# Reading a Minibinder Interface on a Polysaccharide Deacetylase

How can a small helical protein hold on to a surface that is both greasy and charged? This site on a polysaccharide deacetylase family protein from Bacteroidota mixes tryptophans, phenylalanines and leucines with arginines and lysines. A binder has to fit around bulky rings without stranding polar groups.

Target sequence: MWYWVKTSRFVRWLFPHFVWKMPAGERLVYLTFDDGPIPGVTDWVLEQLEQFQAKATFFCIGENVNRHRTVYDKIRAQGHSIGNHTQTHANGWKTDSSEYIQEFEDCQAQLDTKTTLFRPPYGKIRRSQRKQLEKLGTRIIMWDVLSADFDTQISPENCLENVLNNIEDGSIVIFHDSLKAEKNLRYALPRTLEFLQQKGFKAVALTQTCS

Starting binder, 94 residues: MTAEERLQARKEELLDIMFEVFMQGGGFSKEMRDFVSVLERASETDDEDVNDEFASEMIEEVKDDPEITEEFSEEELRAIFRAMIREARAERRR

This is the structural model for those sequences.
């Protein structure tokens, strides 16, 4: 499997229906976490964010919210933003559009809040699915920097380098608060937060008004 | 609909298909990287005489995908890609 760590500005220009990066000018970085909440892992992420007075955005799987409501409630209580990541982590390319929208709606019900933020699992979404979500007032959030923390074939140090070498003012950075990513995440996240502090960046959550 | 509006509509359709074809495994395919690399190189010059060569390189990156080649002729792809090259030059100046 092959992937880019840094999203090209031309990709952002080619596919403007998606949010890849936030406007520069305020030295803000947007850390995002997919696939949670997971007890132990998500809890630890929340502790790290609190230690650095950082806020972030969590794209939650609806099934995990249902199973781990207490951890989910912590995310909200600590003032982080919530995004929708489908009910069962559905692959949009393997799911017909009506079923995909049902996945979205089932997750919305679990979140017990109306979020406008959505990230497709695997980054995979069909044109018809995108258009239907847009009609529902949903913004589709991609990324500028991929940590690749889910990749068990790279070292924790390489995961960190993916992030530190590519962060810019306005970057949306993707991590995963999942068991698969935990080893790389536990190494990369604290060191990323320290780097942001040293460089004068502020880690903030995405808001419902992404433009 | 004007010819320009028709070309723009076909470009948007092509880009939607390319997004589906080129997004693999939570990231971009090698073909997408190479396509974007050609477009970036093309945008670094104002020489209109080389547009057709760059368009040919861009066609090479999509030629093996039947969802694209069955829907778009080479002549149509060339017209779209030449327009994209000019647009990319304008975008680089922003």
């Amino acid at each position: 499997m092959w992937y880019w760590v840094k999203t090209s500005r031309f990709v952002r220009w080619l596919f403007p229906h998606f949010v890849w990066k936030m406007p520069a000018g305020e030295r803000l970085v947007y850390l995002t976490f997919d696939d949670g909440p997971i007890p132990g892992v998500t809890d630890w992420v929340l502790e790290q964010l609190e230690q650095f007075q950082a806020k972030a955005t969590f794209f939650c799987i609806g099934e995990n919210v249902n199973r781990h409501r207490t951890v989910y409630d912590k995310i909200r209580a600590q003032g982080h933003s919530i995004g929708n990541h489908t009910q069962t982590h559905a692959n949009g390319w393997k799911t017909d559009s009506s079923e995909y929208i049902q996945e979205f709606e089932d997750c919305q019900a679990q979140l017990d809040t109306k979020t406008t933020l959505f990230r497709p699992p695997y980054g995979k979404i069909r044109r018809s699915q995108r258009k239907q979500l847009e009609k529902l007032g949903t913004r589709i959030i991609m990324w500028d920097v991929l940590s690749a923390d889910f990749d068990t074939q790279i070292s924790p140090e390489n995961c960190l380098e993916n992030v530190l070498n590519n962060i810019e003012d306005g970057s949306i950075v993707i991590f995963h608060d999942s068991l698969k990513a935990e080893k790389n995440l536990r190494y990369a996240l604290p060191r990323t937060l320290e780097f942001l502090q040293q460089k004068g960046f502020k880690a903030v959550a995405l808001t419902q008004t992404c433009s | 609909m004007t010819a320009e509006e028709r070309l723009q509509a076909r470009k948007e359709e092509l880009l939607d298909i390319m997004f589906e074809v080129f997004m693999q495994g939570g990231g971009f395919s090698k073909e997408m990287r190479d396509f974007v690399s050609v477009l970036e190189r093309a945008s670094e010059t104002d020489d209109e005489d080389v547009n057709d060569e760059f368009a040919s390189e861009m066609i090479e990156e999509v030629k093996d995908d039947p969802e694209i080649t069955e829907e778009f002729s080479e002549e149509e792809l060339r017209a779209i890609f030449r327009a994209m090259i000019r647009e990319a030059r304008a975008e680089r100046r922003r």

The binder's first helix lies against target Leu14, Phe15 and Arg127, a loop and its second helix meet target Trp4, and its fifth helix meets target Trp13. All structures and outcomes here come from computation, and none is a laboratory measurement. Each mutant is compared with the parent, the best design up to that point. Replacements are always in the binder.

## 1. Positions 26 and 28

Q: What do Gly26→Pro and Phe28→Ala do in the loop after the first helix?

A: The modelled interface improves, and this mutant becomes the parent. Gly26 made a backbone hydrogen bond with target Tyr122, whereas proline rests against target Leu146 and Phe150. Phe28 reached target Trp4, Thr7, Val11 and Trp20; alanine keeps only Trp4. Binder Met23 gains target Trp4 and Phe15. A stiffer, less bulky loop may seat better, though the credit could belong to either replacement.

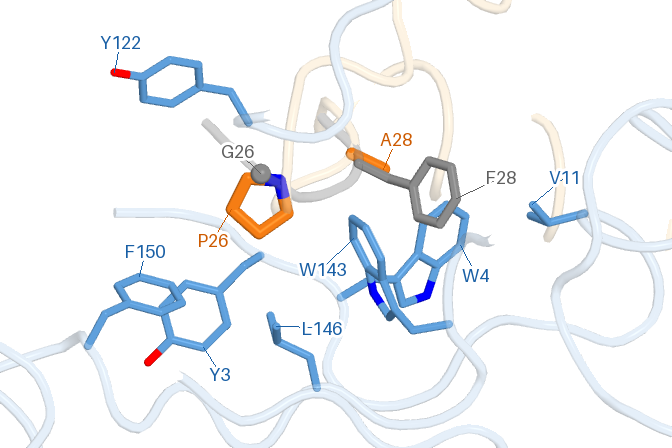
Gly26→Pro and Phe28→Ala with target Trp4, Tyr122, Leu146 and Phe150, showing old side chains in gray, new ones in orange and target residues in blue. The close-ups each come from a single predicted structure, whose polar contacts are dashed; the discussion ignores those that don't recur across predictions.

## 2. Position 32

Q: How does Met32→Phe fare in the second helix?

A: Predicted binding is reduced. Methionine lies against target Phe15, and phenylalanine keeps that contact while adding Leu14. The contacts alone do not explain the loss; a rigid ring may fit less comfortably than a flexible chain.

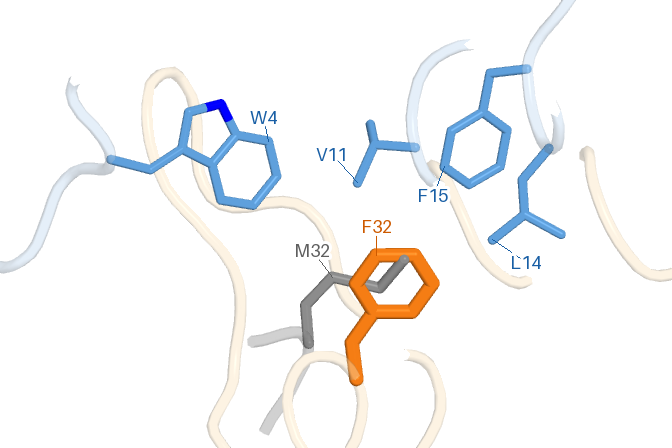
Met32→Phe with target Trp4, Val11, Leu14 and Phe15.

## 3. Position 40

Q: What follows from Glu40→Pro, further along that helix?

A: The modelled interface deteriorates sharply. Both residues contact target Phe10, but binder Ser43 loses that ring and binder Met23 loses target Phe15, while binder Val36 gains target Val11. Proline cannot donate a backbone hydrogen bond, so it probably distorts the helix.

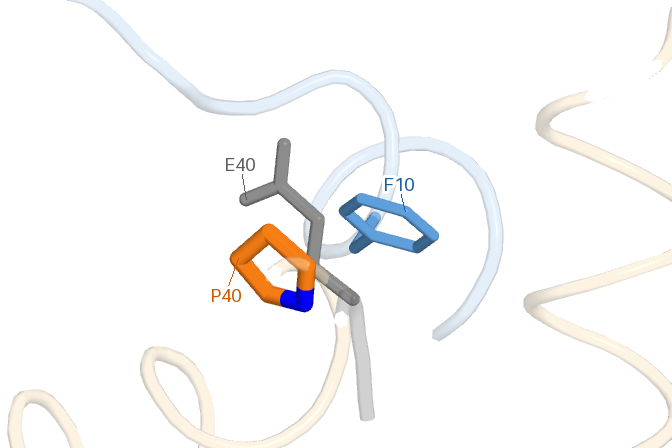
Glu40→Pro with target Phe10.

## 4. Positions 28 and 36

Q: What happens with Ala28→Leu and Val36→Gly together?

A: The pair is predicted to be severely damaging. The binder shifts, and Leu28 has no consistent partner where alanine met target Trp4. In the second helix, Val36 brushed target Trp4, Ser8, Phe10, Val11 and Leu14; glycine only grazes Phe10. Binder Glu20 also loses its hydrogen bond to the target Arg127 backbone. Glycine may leave a gap and loosen the helix, but its share is uncertain.

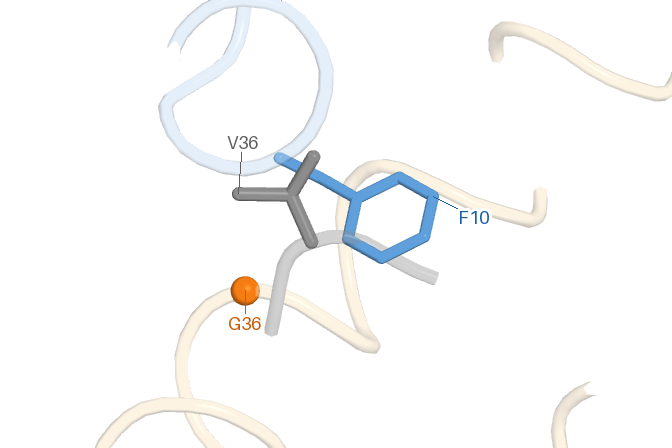
Val36→Gly with target Phe10, the old binder superimposed on the new pose.

## 5. Positions 20 and 32

Q: How does the site respond to Glu20→Phe and Met32→Gln?

A: The predicted effect is strongly negative. In the first helix, Phe20 keeps glutamate's contacts with target Trp93 and Arg126 but cannot hydrogen-bond to the Arg127 backbone. Gln32 gives up target Phe15 and only skims Trp4. Either mismatch could be responsible: a nonpolar ring beside arginines, or a polar amide among aromatics.

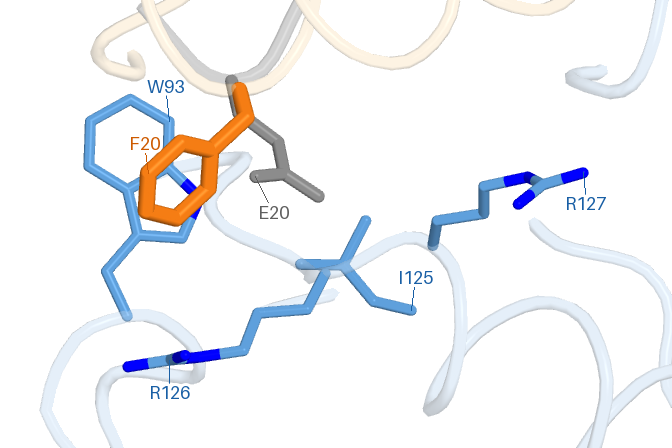
Glu20→Phe with target Trp93, Ile125, Arg126 and Arg127.

## 6. Positions 40 and 91

Q: What comes of shortening two acids, Glu40→Asp and Glu91→Asp?

A: The modelled interface deteriorates. Asp40 still meets target Phe10. In the fifth helix, Asp91 retains the salt bridge to target Arg9 but loses a backbone hydrogen bond with it, along with the contact to target Trp13. Shorter reach may matter, as may aspartate's poorer helix propensity at either position.

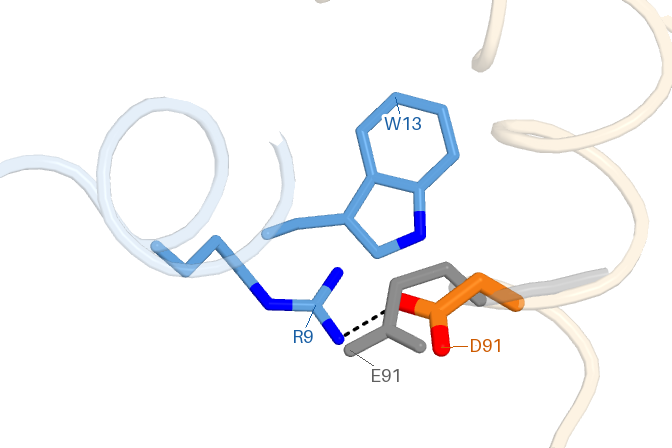
Glu91→Asp with target Arg9 and Trp13.

## 7. Position 26

Q: What does the reversal Pro26→Gly do?

A: Its predicted effect is negative. Proline's contacts with target Leu146 and Phe150 vanish, and glycine finds no lasting partner. Binder Met23 also leaves target Trp4 and Phe15. This isolates a contribution from Pro26, which plausibly both supplies nonpolar surface and shapes the loop.

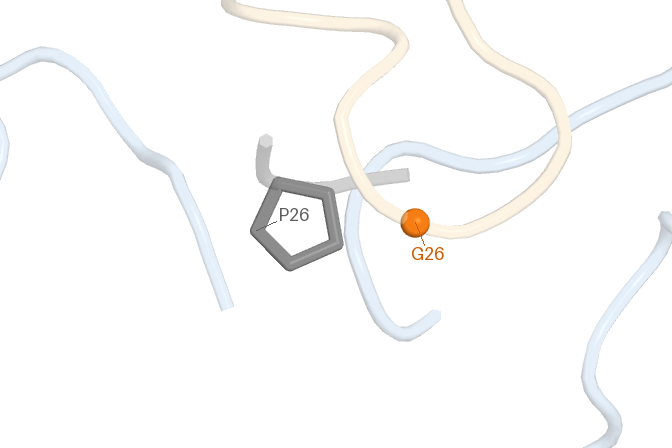
Pro26→Gly, with the old binder superimposed on the new pose and no target residue near enough to draw.

## 8. Positions 28 and 33

Q: How do Ala28→Leu and Arg33→Val perform?

A: Predicted binding is reduced. Leucine keeps target Trp4, adding Val11 and a backbone hydrogen bond with Trp2. In the second helix, valine meets target Trp2 and Trp4, as arginine did. Binder Met23, however, trades target Trp4 and Phe15 for Gly123. Leucine may crowd it out, or valine may replace arginine poorly beside the tryptophans.

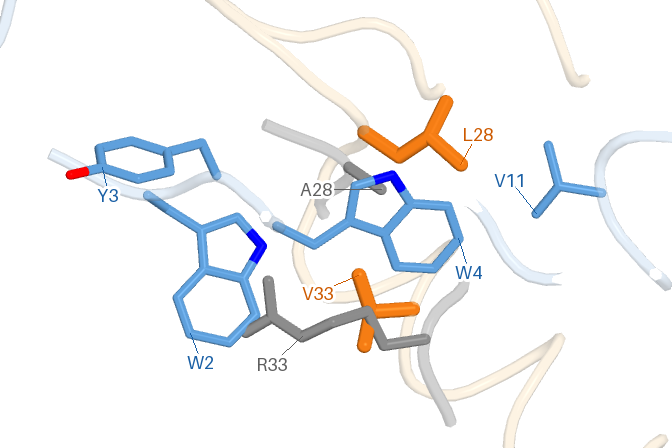
Ala28→Leu and Arg33→Val with target Trp2, Tyr3, Trp4 and Val11.

## 9. Positions 65 and 84

Q: What is the result of Asp65→Tyr with Met84→Ile?

A: The pair is predicted to be advantageous, and both replacements enter the parent. Loop position 65 makes no persistent target contact before or after. In the fifth helix, Met84 only grazed target Trp13 and Leu14, whereas isoleucine sits firmly against Trp13. This may outweigh the contacts lost between binder Met23 and target Phe15, and binder Leu39 and target Trp13. An indirect effect of Tyr65 remains possible.

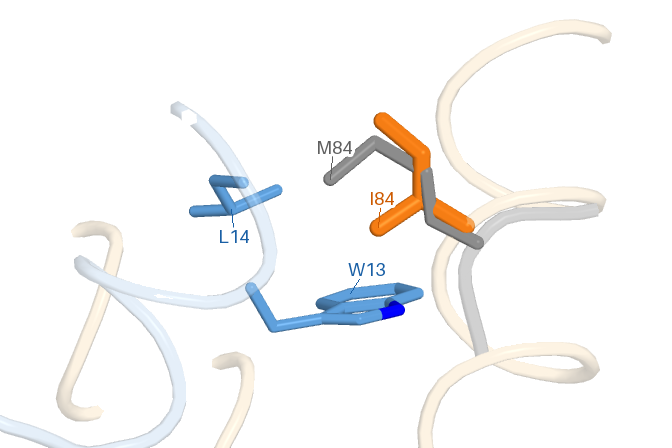
Met84→Ile with target Trp13 and Leu14.

## 10. Position 40

Q: What does Glu40→Ala do?

A: Predicted binding is essentially unchanged, so the parent keeps glutamate. Alanine still contacts target Phe10. Binder Val36 gains that ring as binder Ala88 loses it, among other rearrangements. The negative charge here appears dispensable.

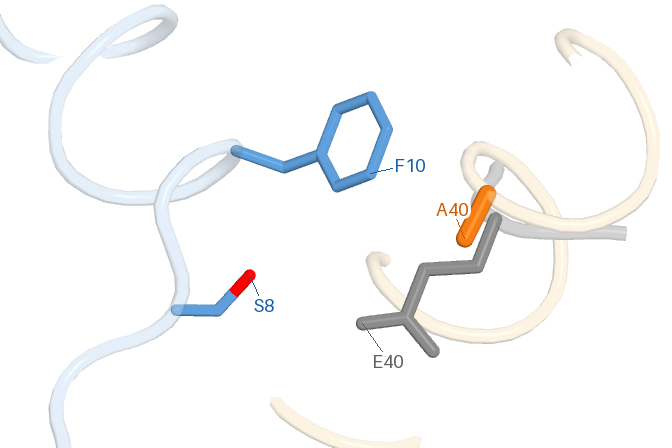
Glu40→Ala with target Ser8 and Phe10.

## 11. Position 92

Q: How does Arg92→Ala affect the end of the fifth helix?

A: Predicted binding is improved, and Ala92 is carried forward. Arginine had no stable target partner, while alanine lightly touches target Arg9 and Phe10. Removing a bulky positive group near Arg9 may ease repulsion. Farther away, binder Met23 regains target Phe15, binder Met32 gains target Trp4, and binder Pro26 loses target Tyr3 but forms a backbone hydrogen bond with Trp4.

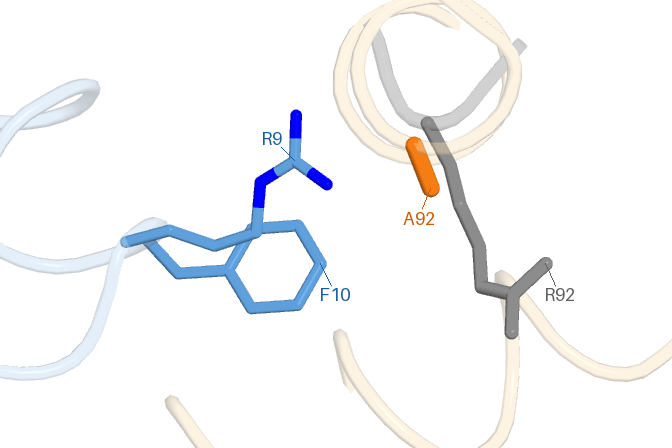
Arg92→Ala with target Arg9 and Phe10.

## 12. Position 40

Q: What about Glu40→Met?

A: This replacement is predicted to be damaging. Methionine meets target Phe10 just as glutamate does. Binder Phe35 gains target Leu14, but binder Met23 loses target Phe15, and target Trp4 loses both binder Val36 and its hydrogen bond with binder Pro26. The local contact does not explain these changes; extra hydrophobicity seems to offer nothing here.

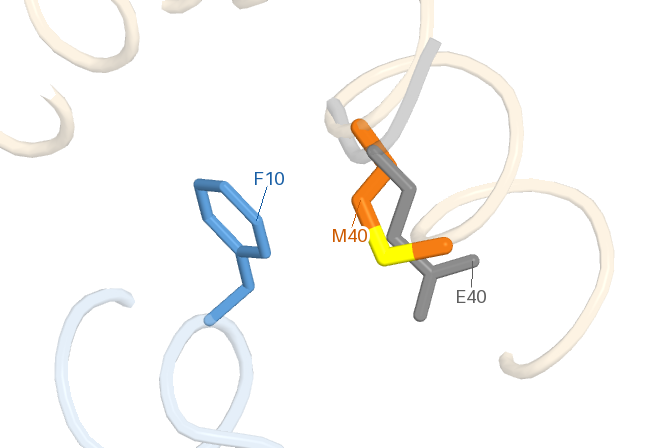
Glu40→Met with target Phe10.

## 13. Positions 25 and 33

Q: What follows from Gly25→Tyr and Arg33→Ile?

A: The modelled interface deteriorates greatly. Gly25, in the loop, skirted target Tyr122, Gly123, Lys124 and Trp143, yet tyrosine settles against nothing. Ile33 preserves arginine's contacts with target Trp2 and Trp4. The hydrogen bond from binder Pro26 to target Trp4 disappears, as does binder Met23's contact with target Phe15. The loop may need glycine's small size, although a branched residue at 33 could also contribute.

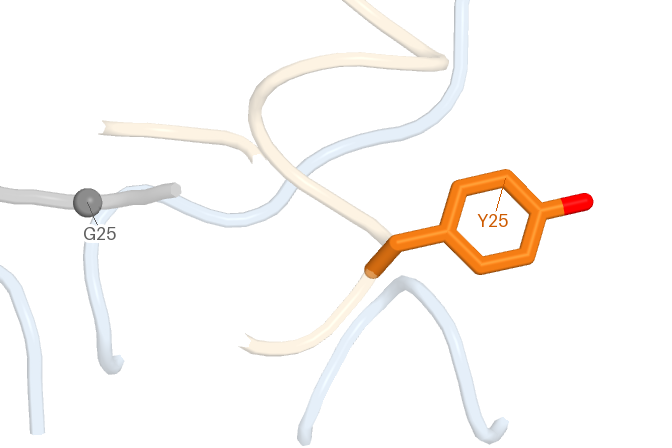
Gly25→Tyr, with the old binder superimposed on the new pose and no target residue near enough to draw.

## 14. Positions 23 and 39

Q: How do Met23→Ile and Leu39→Ile compare with the parent?

A: Predicted binding is much reduced. Met23 reached from the loop to target Trp4 and Phe15; isoleucine only brushes Trp93 and Gly123. In the second helix, Ile39 retains leucine's partners, target Phe10 and Leu14. Target Trp4 again loses binder Val36 and the Pro26 hydrogen bond. The contacts point toward methionine's lost reach, without clearing Ile39.

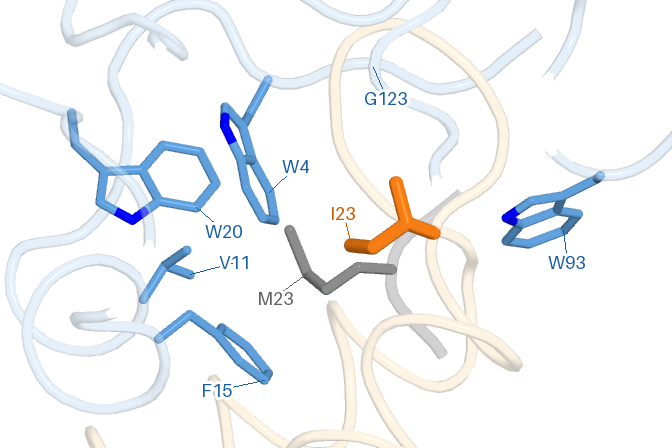
Met23→Ile with target Trp4, Phe15, Trp93 and Gly123.

## 15. Positions 19 and 32

Q: What happens with Phe19→Val and Met32→Tyr?

A: The predicted effect is negative, and large. Phe19, in the first helix, spans target Phe15, Phe18 and Trp20, while valine reaches only Phe15. Tyr32 keeps target Trp4 but exchanges Phe15 for Val11. Binder Asp16 gains a salt bridge to target Arg127, which does not compensate. Both replacements plausibly disturb the aromatic cluster around target Phe15.

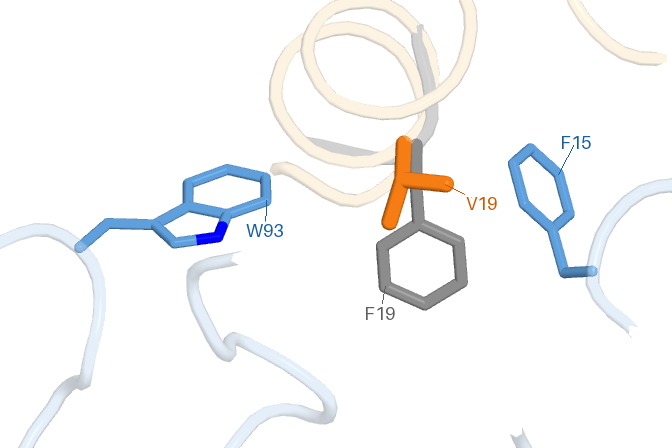
Phe19→Val with target Phe15 and Trp93, the old binder superimposed on the new pose.

## The resulting design

The best design overall is mutant 11, carrying Gly26→Pro, Phe28→Ala, Asp65→Tyr, Met84→Ile and Arg92→Ala. Its modelled interface is confidently predicted and greatly improved over the start.

Final binder: MTAEERLQARKEELLDIMFEVFMQGPGASKEMRDFVSVLERASETDDEDVNDEFASEMIEEVKDYPEITEEFSEEELRAIFRAIIREARAEARR

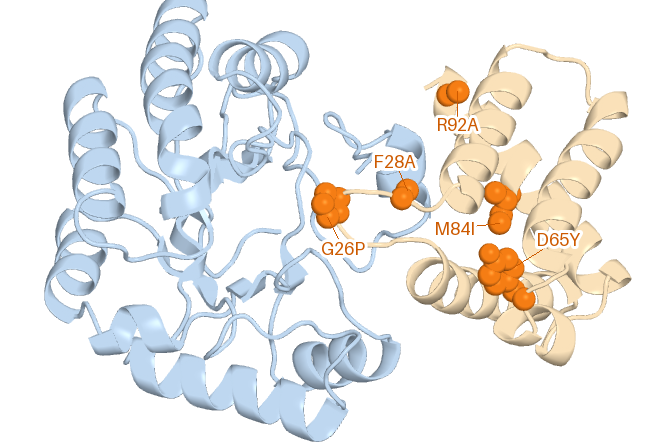
The whole final complex, with the target in pale blue, the binder in pale orange and side chains that differ from the start as orange spheres.

## What this target wants

The predictions favor a well-fitted nonpolar centre. Binder Leu15 and Phe19 cover the target patch of Leu14, Phe15, Phe18 and Trp20, while flexible Met23 and Met32 bridge target Trp4 and Phe15. The favored loop has Pro26 against target Leu146, with small residues at 25 and 28. Binder Arg33, Val36 and Leu39 continue the surface from target Trp2 to Phe10, and Ile84, Glu87, Ala88 and Glu91 surround target Trp13.

At the edges, the predictions favor keeping the acids Asp16 and Glu20 opposite target Arg130 and Arg127, and alanine over arginine at 92, near target Arg9. Position 40 accepts glutamate or alanine.

Single replacements argue against proline or methionine at 40, phenylalanine at 32 and glycine at 26. Paired replacements warn, less conclusively, against enlarging 25 or 28, shrinking 19, 36 or 91, removing the acid at 20, and placing β-branched residues at 23, 33 or 39. Throughout, an added contact is no guarantee of better predicted binding.